Swaps in a nanobody modelled against the ribonuclease VapC

Target, VapC from the Terrabacteria group (possibly one domain of the protein): MADLLVDTDVFVDHLRGHRSLTVGSDRLFYSTITRAELFAGRATQEDAVRLLLSPFAEVGVDRAIAERAGRLRRELAILLPDALIAATALERQLTLVTRNVGDFAPIPDLAVRQPD

Starting binder, a 125-residue nanobody: QVQLQESGGGTVQPGGSLKLSCSAAPEIRDRILVVGWFRQAPGQEREFVAGINFRRGKIYYADSVKGRFTISRDNAMNAVYLQMNSVKAEDTAVYYCAALVFPPKGVINVLFLYWGQGTQVTVSS

The two are predicted to dock like this:
Amino acid sequence: MADLLVDTDVFVDHLRGHRSLTVGSDRLFYSTITRAELFAGRATQEDAVRLLLSPFAEVGVDRAIAERAGRLRRELAILLPDALIAATALERQLTLVTRNVGDFAPIPDLAVRQPD
Amino acid sequence: QVQLQESGGGTVQPGGSLKLSCSAAPEIRDRILVVGWFRQAPGQEREFVAGINFRRGKIYYADSVKGRFTISRDNAMNAVYLQMNSVKAEDTAVYYCAALVFPPKGVINVLFLYWGQGTQVTVSS
């Protein structure tokens, strides 16, 4: 089906013990931006973050992603972390999964959906 | 329906040992991605203790338990254990296991997080 890029807020809900994470595919990806945002939280749970992310594939920010993110931020006035997440999805042809669909709606060609 | 069940809790003296067990229901066993142990003392938030990635076997420990606790699993993938050694008063808590489970065939776009009911560990002299 589709390879998915899972946004930070979906993982945050999971760590807080909220409802089940309701995304699925043969491959789930997350950005190093998501790792950074999760680590910016409570430091005493860093190994829980490492465990949570461990079964999924990580995507780093390379030059192409960084340059596309810069253009998105300039053209659409979105926050840089969101621009980096969106650029990652666009460059790697991933569907972005986020609860925050409205923030990404203006971005052309970006496939976005909510977790169920 | 209980998908995870902890056992092995009880009272133990400081410096002693205790072994906790987390058993998964048969219907989820082959789809487990990670298992973690968490604990919660009264008035405190739930705290990570230890965890294991089922695919690669990578093990994680909270700093507060490194060198004292060991997580393991049996070869049949039926149970995950938490061996608690050199226990301290601050280890007193309800201990929970949690599992992240990928969906069965035919179920679309669902990862499941299951929590056990918890088992009490009390460290007292």

The site on the target takes in helical residues around H14 and from D47 to S54, a strand from R19 to V23, and loop residues including D26, P55 and F56. Numbering runs sequentially along each chain, with no antibody scheme. Structures and binding outcomes are all computed, and no experiment backs them.

At the start, binder L33, V34, F48 and Y60 cover the target's D47 to F56 stretch, where binder N53 hydrogen-bonds to S54. In CDR3, binder N109 and L111 pair backbone to backbone with target V23 and L21. Each variant is made from the best design so far, the incumbent, and compared with it.

In terms of predicted binding, F112K is a step backward from the incumbent. Binder F112, in CDR3, only grazes target S20, yet with lysine the complex cannot be modelled reliably. So light a contact does not explain the loss, though the ring may help support the loop.

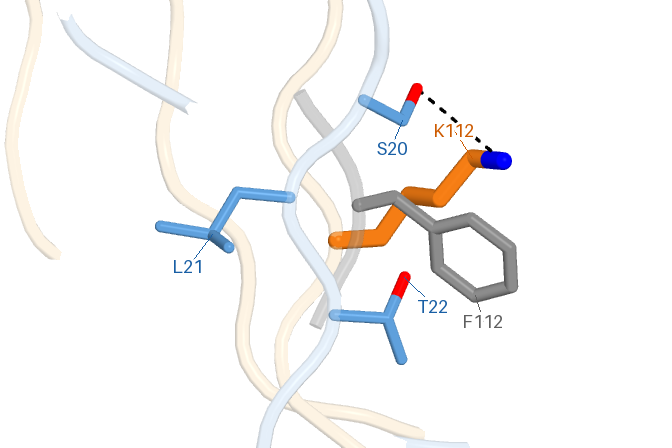
F112K beside target S20, L21 and T22, with the old side chain in gray, the new one in orange and target residues in blue. Only one of the repeated predictions is pictured each time, with dashes for its possible hydrogen bonds; the text goes by what most predictions agree on, which may be fewer bonds.

The Y60K form of the binder is predicted to grip the target far less tightly. Binder Y60, in CDR2, lies across target D47, R50, L51 and S54, and lysine leaves the binding position uncertain. A positive charge might suit D47, but R50 is also near, and a thin chain probably cannot cover the helix as a ring does.

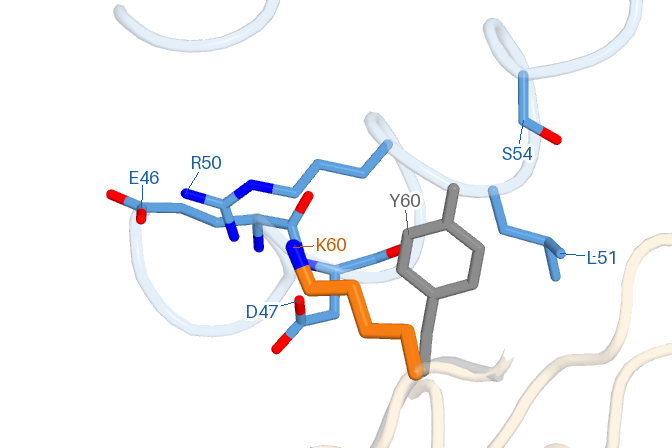
Y60K, laid onto the earlier design's pose, with target E46, D47, R50, L51 and S54.

The next variant, Y60H, is computed to be strongly destabilizing for binding. No dependable arrangement replaces the tyrosine's contacts along the target helix. Histidine keeps a ring, but a smaller and more polar one, so aromatic character alone appears insufficient.

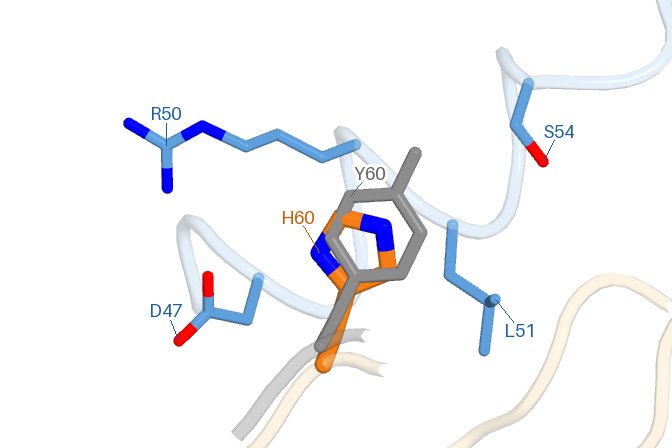
Y60H beside target D47, R50, L51 and S54.

Y60M leaves the binder's predicted hold on the target much looser than the incumbent's. The model again fails to settle on a placement. Methionine is hydrophobic enough for target L51, but lacks tyrosine's flat face and hydroxyl, which suggests that greasiness is not enough either.

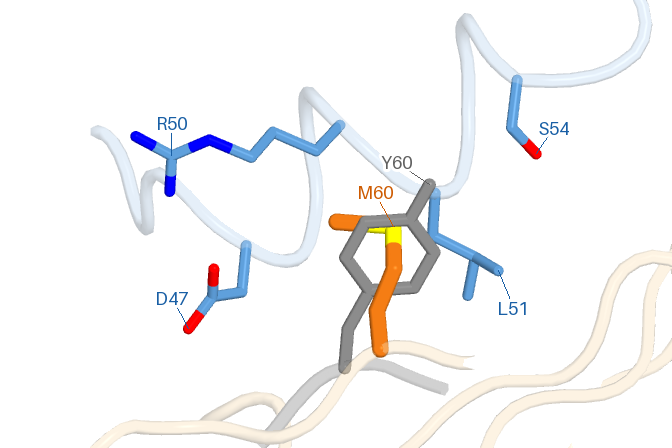
Y60M with target D47, R50, L51 and S54.

For predicted binding, N53T is a large step backward. Binder N53, in CDR2, hydrogen-bonds to target S54, and the threonine form has no trustworthy docking. Threonine can also form hydrogen bonds, but it is shorter and branches near the backbone, so it may not reach the same partner.

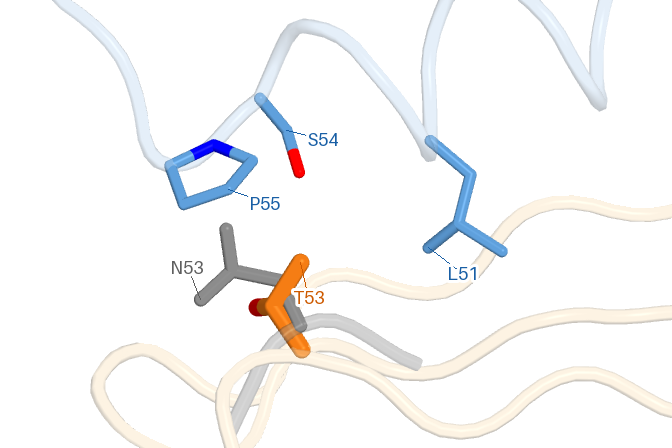
N53T, laid onto the earlier design's pose, near target L51, S54 and P55.

With Y60R, the binder is expected to grip much less tightly. Arginine offers a flat group and a possible partner for target D47, but no reliable complex emerges. Like the other replacements here, it probably fails to reproduce the tyrosine's broad fit against the helix.

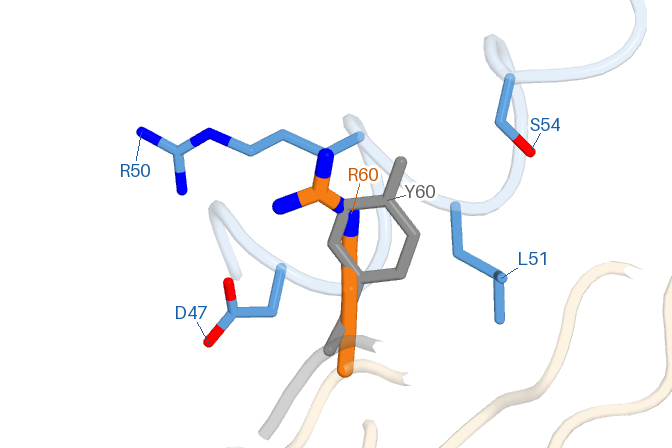
Y60R facing target D47, R50, L51 and S54.

The computed verdict on L100F is that it strongly destabilizes binding. Binder L100, in CDR3, rests against target H14 and F56, whereas the phenylalanine form cannot be placed with confidence. A larger, rigid side chain may crowd a space that leucine already fills.

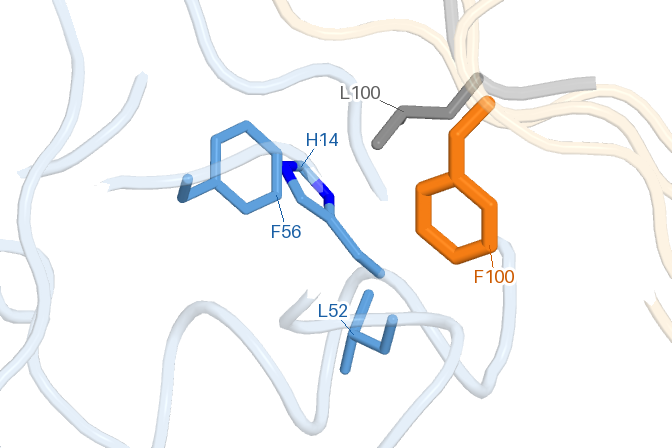
L100F among target H14, L52 and F56.

L113V leaves the predicted hold about as it was. Binder position 113, in CDR3, touches target H14 with either side chain, so leucine's extra length seems dispensable. Elsewhere, binder V110 picks up target T22 while binder N109 loses a hydrogen bond to target R113. The incumbent keeps its leucine.

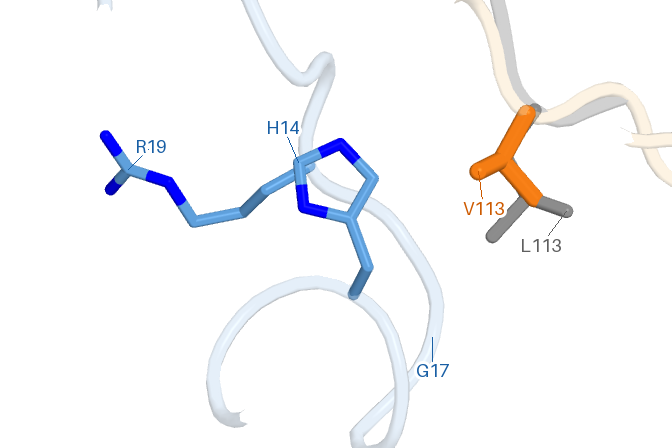
L113V near target H14, G17 and R19.

In terms of predicted binding, R31Y is an improvement over the incumbent. Neither side chain at this CDR1 position makes lasting contact with the target. Binder F102 gains contact with target V23, while binder L100 leaves target H14 and binder N109 loses its bond to target R113. The benefit may be indirect, through loop shape, but the contacts do not establish a cause. R31Y is carried forward.

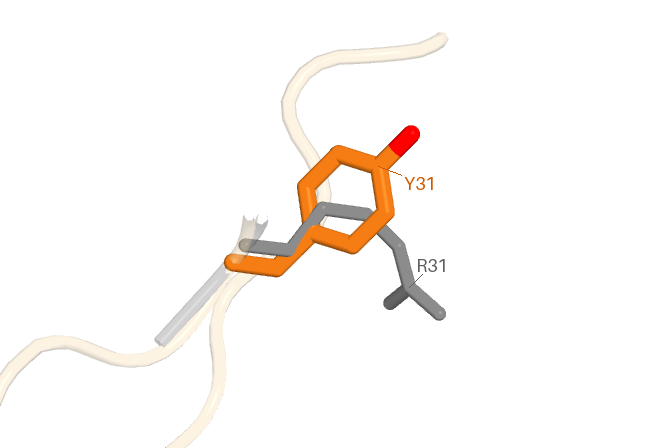
R31Y, with no target residue close enough to be drawn.

The I52A form is predicted to grip about as tightly as the incumbent. Isoleucine and alanine at this CDR2 position both just brush target L51, so bulk here seems to add little. Binder R56 gains a hydrogen bond to the backbone of target S54, and binder D63 is no longer near the like charge of target D47, but binder F102 loses contact with target D26. These shifts may offset one another, and the swap is not kept.

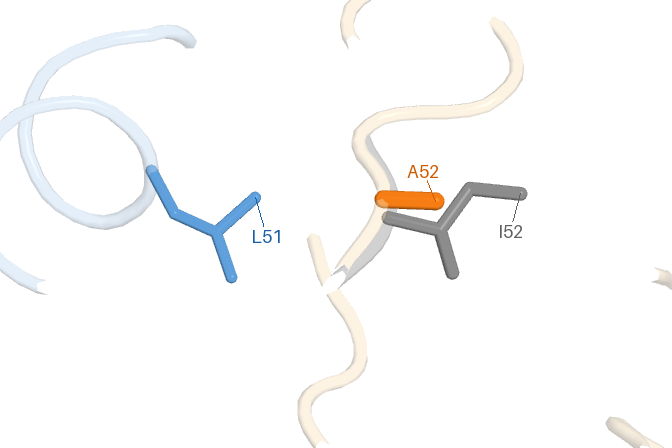
I52A beside target L51.

The paired swap R55E/N109R is computed to be stabilizing for binding. Binder position 55, in CDR2, stays clear of the target before and after. In CDR3, R109 keeps the backbone hydrogen bond to target V23 and adds a salt bridge to target D26, while the close approach of binder D63 to target D47 disappears. Arginine's reach and positive charge make the bridge a plausible reason, but neither swap is tested alone. Both join R31Y in the incumbent.

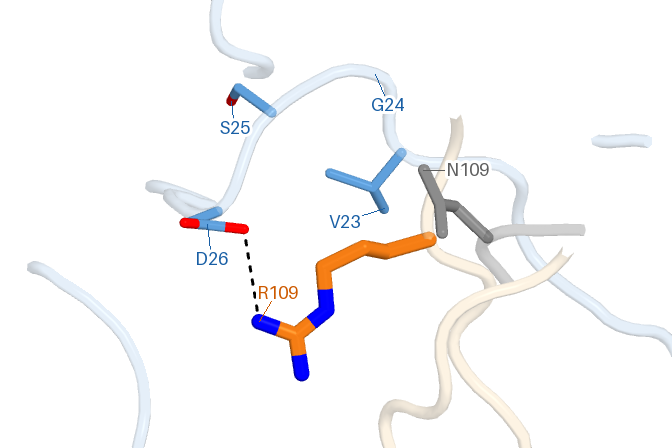
N109R with target V23, G24, S25 and D26.

G51T makes the modelled hold on the target far looser. Binder G51, in CDR2, lightly touches target L51, and with threonine the binding position becomes uncertain. Glycine has no side chain, so it may leave room that the target helix or neighbouring binder residues need.

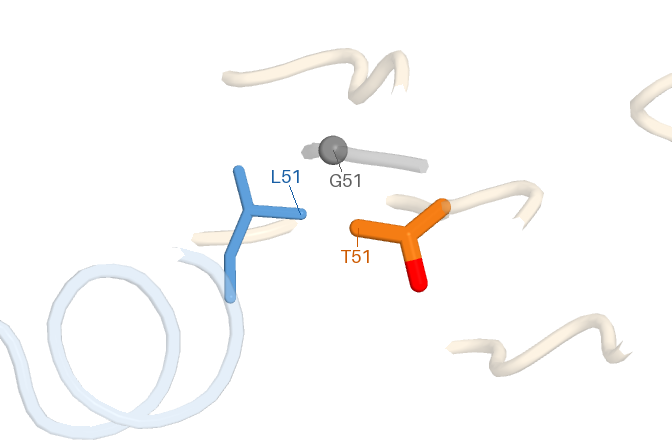
G51T next to target L51.

For predicted binding, V35W is a step backward. Binder V35, in CDR1, skims target L51, whereas the much larger tryptophan finds no persistent contact. Binder R46 loses a backbone hydrogen bond to target Q45, and binder D63 comes close to target D47 again. The added bulk may disturb the binder's face without covering any more target.

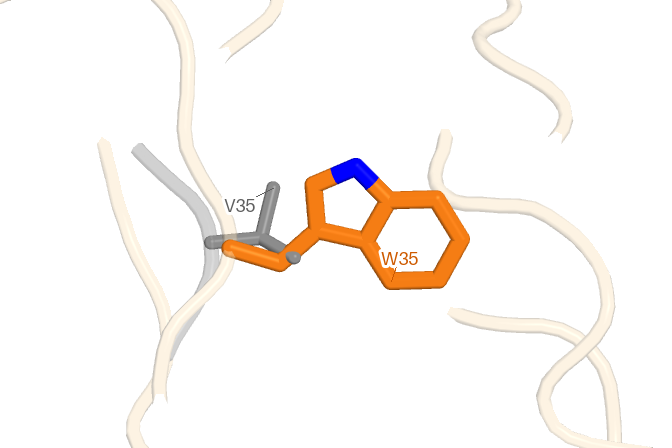
V35W, with no target residue near enough to be shown.

The L100T form is expected to grip less tightly. Binder L100 sits against target F56, which the shorter, polar threonine hardly reaches. Binder R109 gains packing against target D26, and binder V110 loses target S20. Taken with L100F, this suggests that the position needs a hydrophobic side chain of about leucine's size.

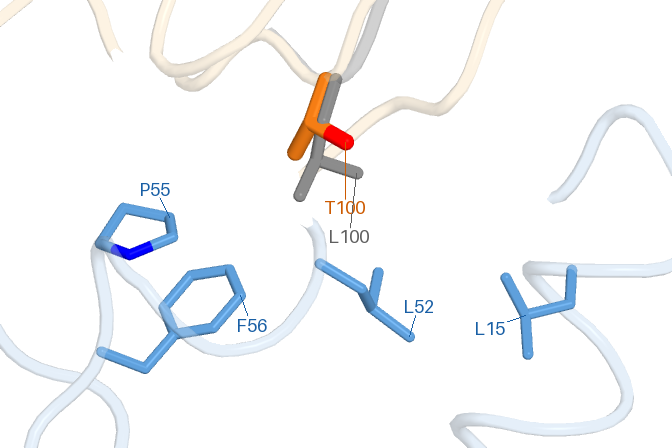
L100T among target L15, L52, P55 and F56.

The computed verdict on L113T is that it stabilizes binding. In the incumbent, binder L113 contacts target L15. Threonine instead nestles against target H14, hydrogen-bonds to it and pairs its backbone with target R19. Binder L111, W115 and R109 gain packing with target H14, L15 and D26 respectively, while binder I108, V110 and L111 lose some along the target strand. The similarly shaped valine was neutral, so the hydroxyl is a likely contributor, although valine was tried in an earlier design. L113T is carried forward.

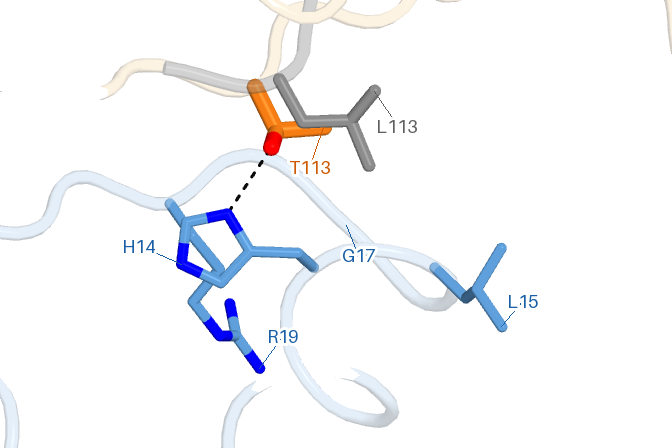
L113T with target H14, L15, G17 and R19.

R109Y/L111I leaves the predicted hold much looser. Binder Y109 has no stable contact, giving up both the salt bridge to target D26 and the backbone bond to V23. Binder L111 had rested against target H14 and F56 and paired with L21, whereas isoleucine only skirts H14, L15 and R19. Binder T113 also loses its bonds to target H14 and R19, and new packing between binder N53 and target S54 does not make up for it. CDR3 appears to slip off the strand, though the effects of the two swaps cannot be separated.

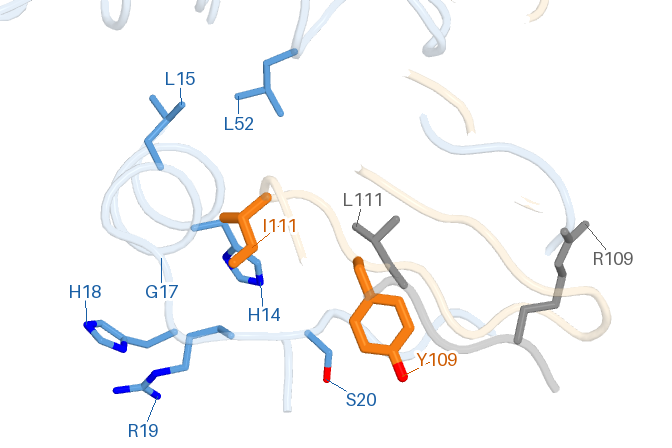
R109Y/L111I, with the old binder laid onto the new pose, near target H14, L15, G17, H18, R19, S20 and L52.

The best design overall is R31Y/R55E/N109R/L113T, which has a confidently modelled interface and is predicted to bind far better than the start.

Final binder: QVQLQESGGGTVQPGGSLKLSCSAAPEIRDYILVVGWFRQAPGQEREFVAGINFERGKIYYADSVKGRFTISRDNAMNAVYLQMNSVKAEDTAVYYCAALVFPPKGVIRVLFTYWGQGTQVTVSS

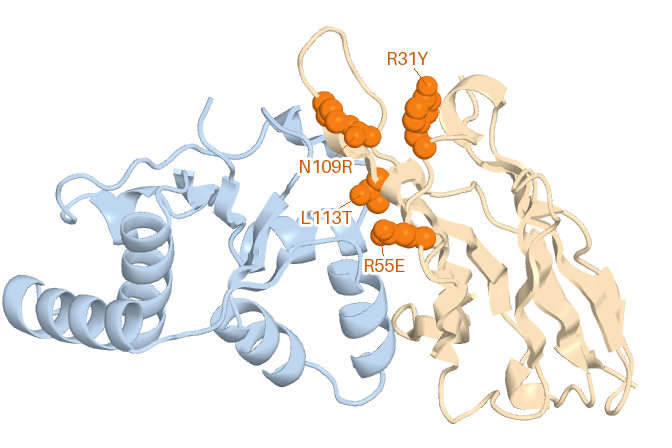
The final complex, with the target in pale blue, the binder in pale orange and the side chains that differ from the start as orange spheres.

The predictions favor a binder that covers the target's helix and pairs with its strand. Around target L51, P55 and F56, they favor hydrophobic cover from binder L33, V34, F48 and L100, with tyrosine at 60 spanning the helix, asparagine at 53 bonding to target S54, and glycine at 51. Along the strand, the best model has binder 109, 111 and 113 making backbone bonds to target V23, L21 and R19. There it uses arginine at 109 for target D26, leucine at 111 against H14 and F56, and the small, polar threonine at 113 for H14. Binder F102, V110, F112 and W115 add packing, and binder E45 forms a salt bridge with target R42.

The predictions disfavor added bulk at binder 35, 51 and 100, threonine at 53 or 100, lysine at 112, every replacement tried for Y60, and changes that undo the strand pairing. Light contact is a poor guide to what can be swapped, since binder I52 tolerates alanine while G51, V35 and F112 each lose predicted binding with the one replacement tried.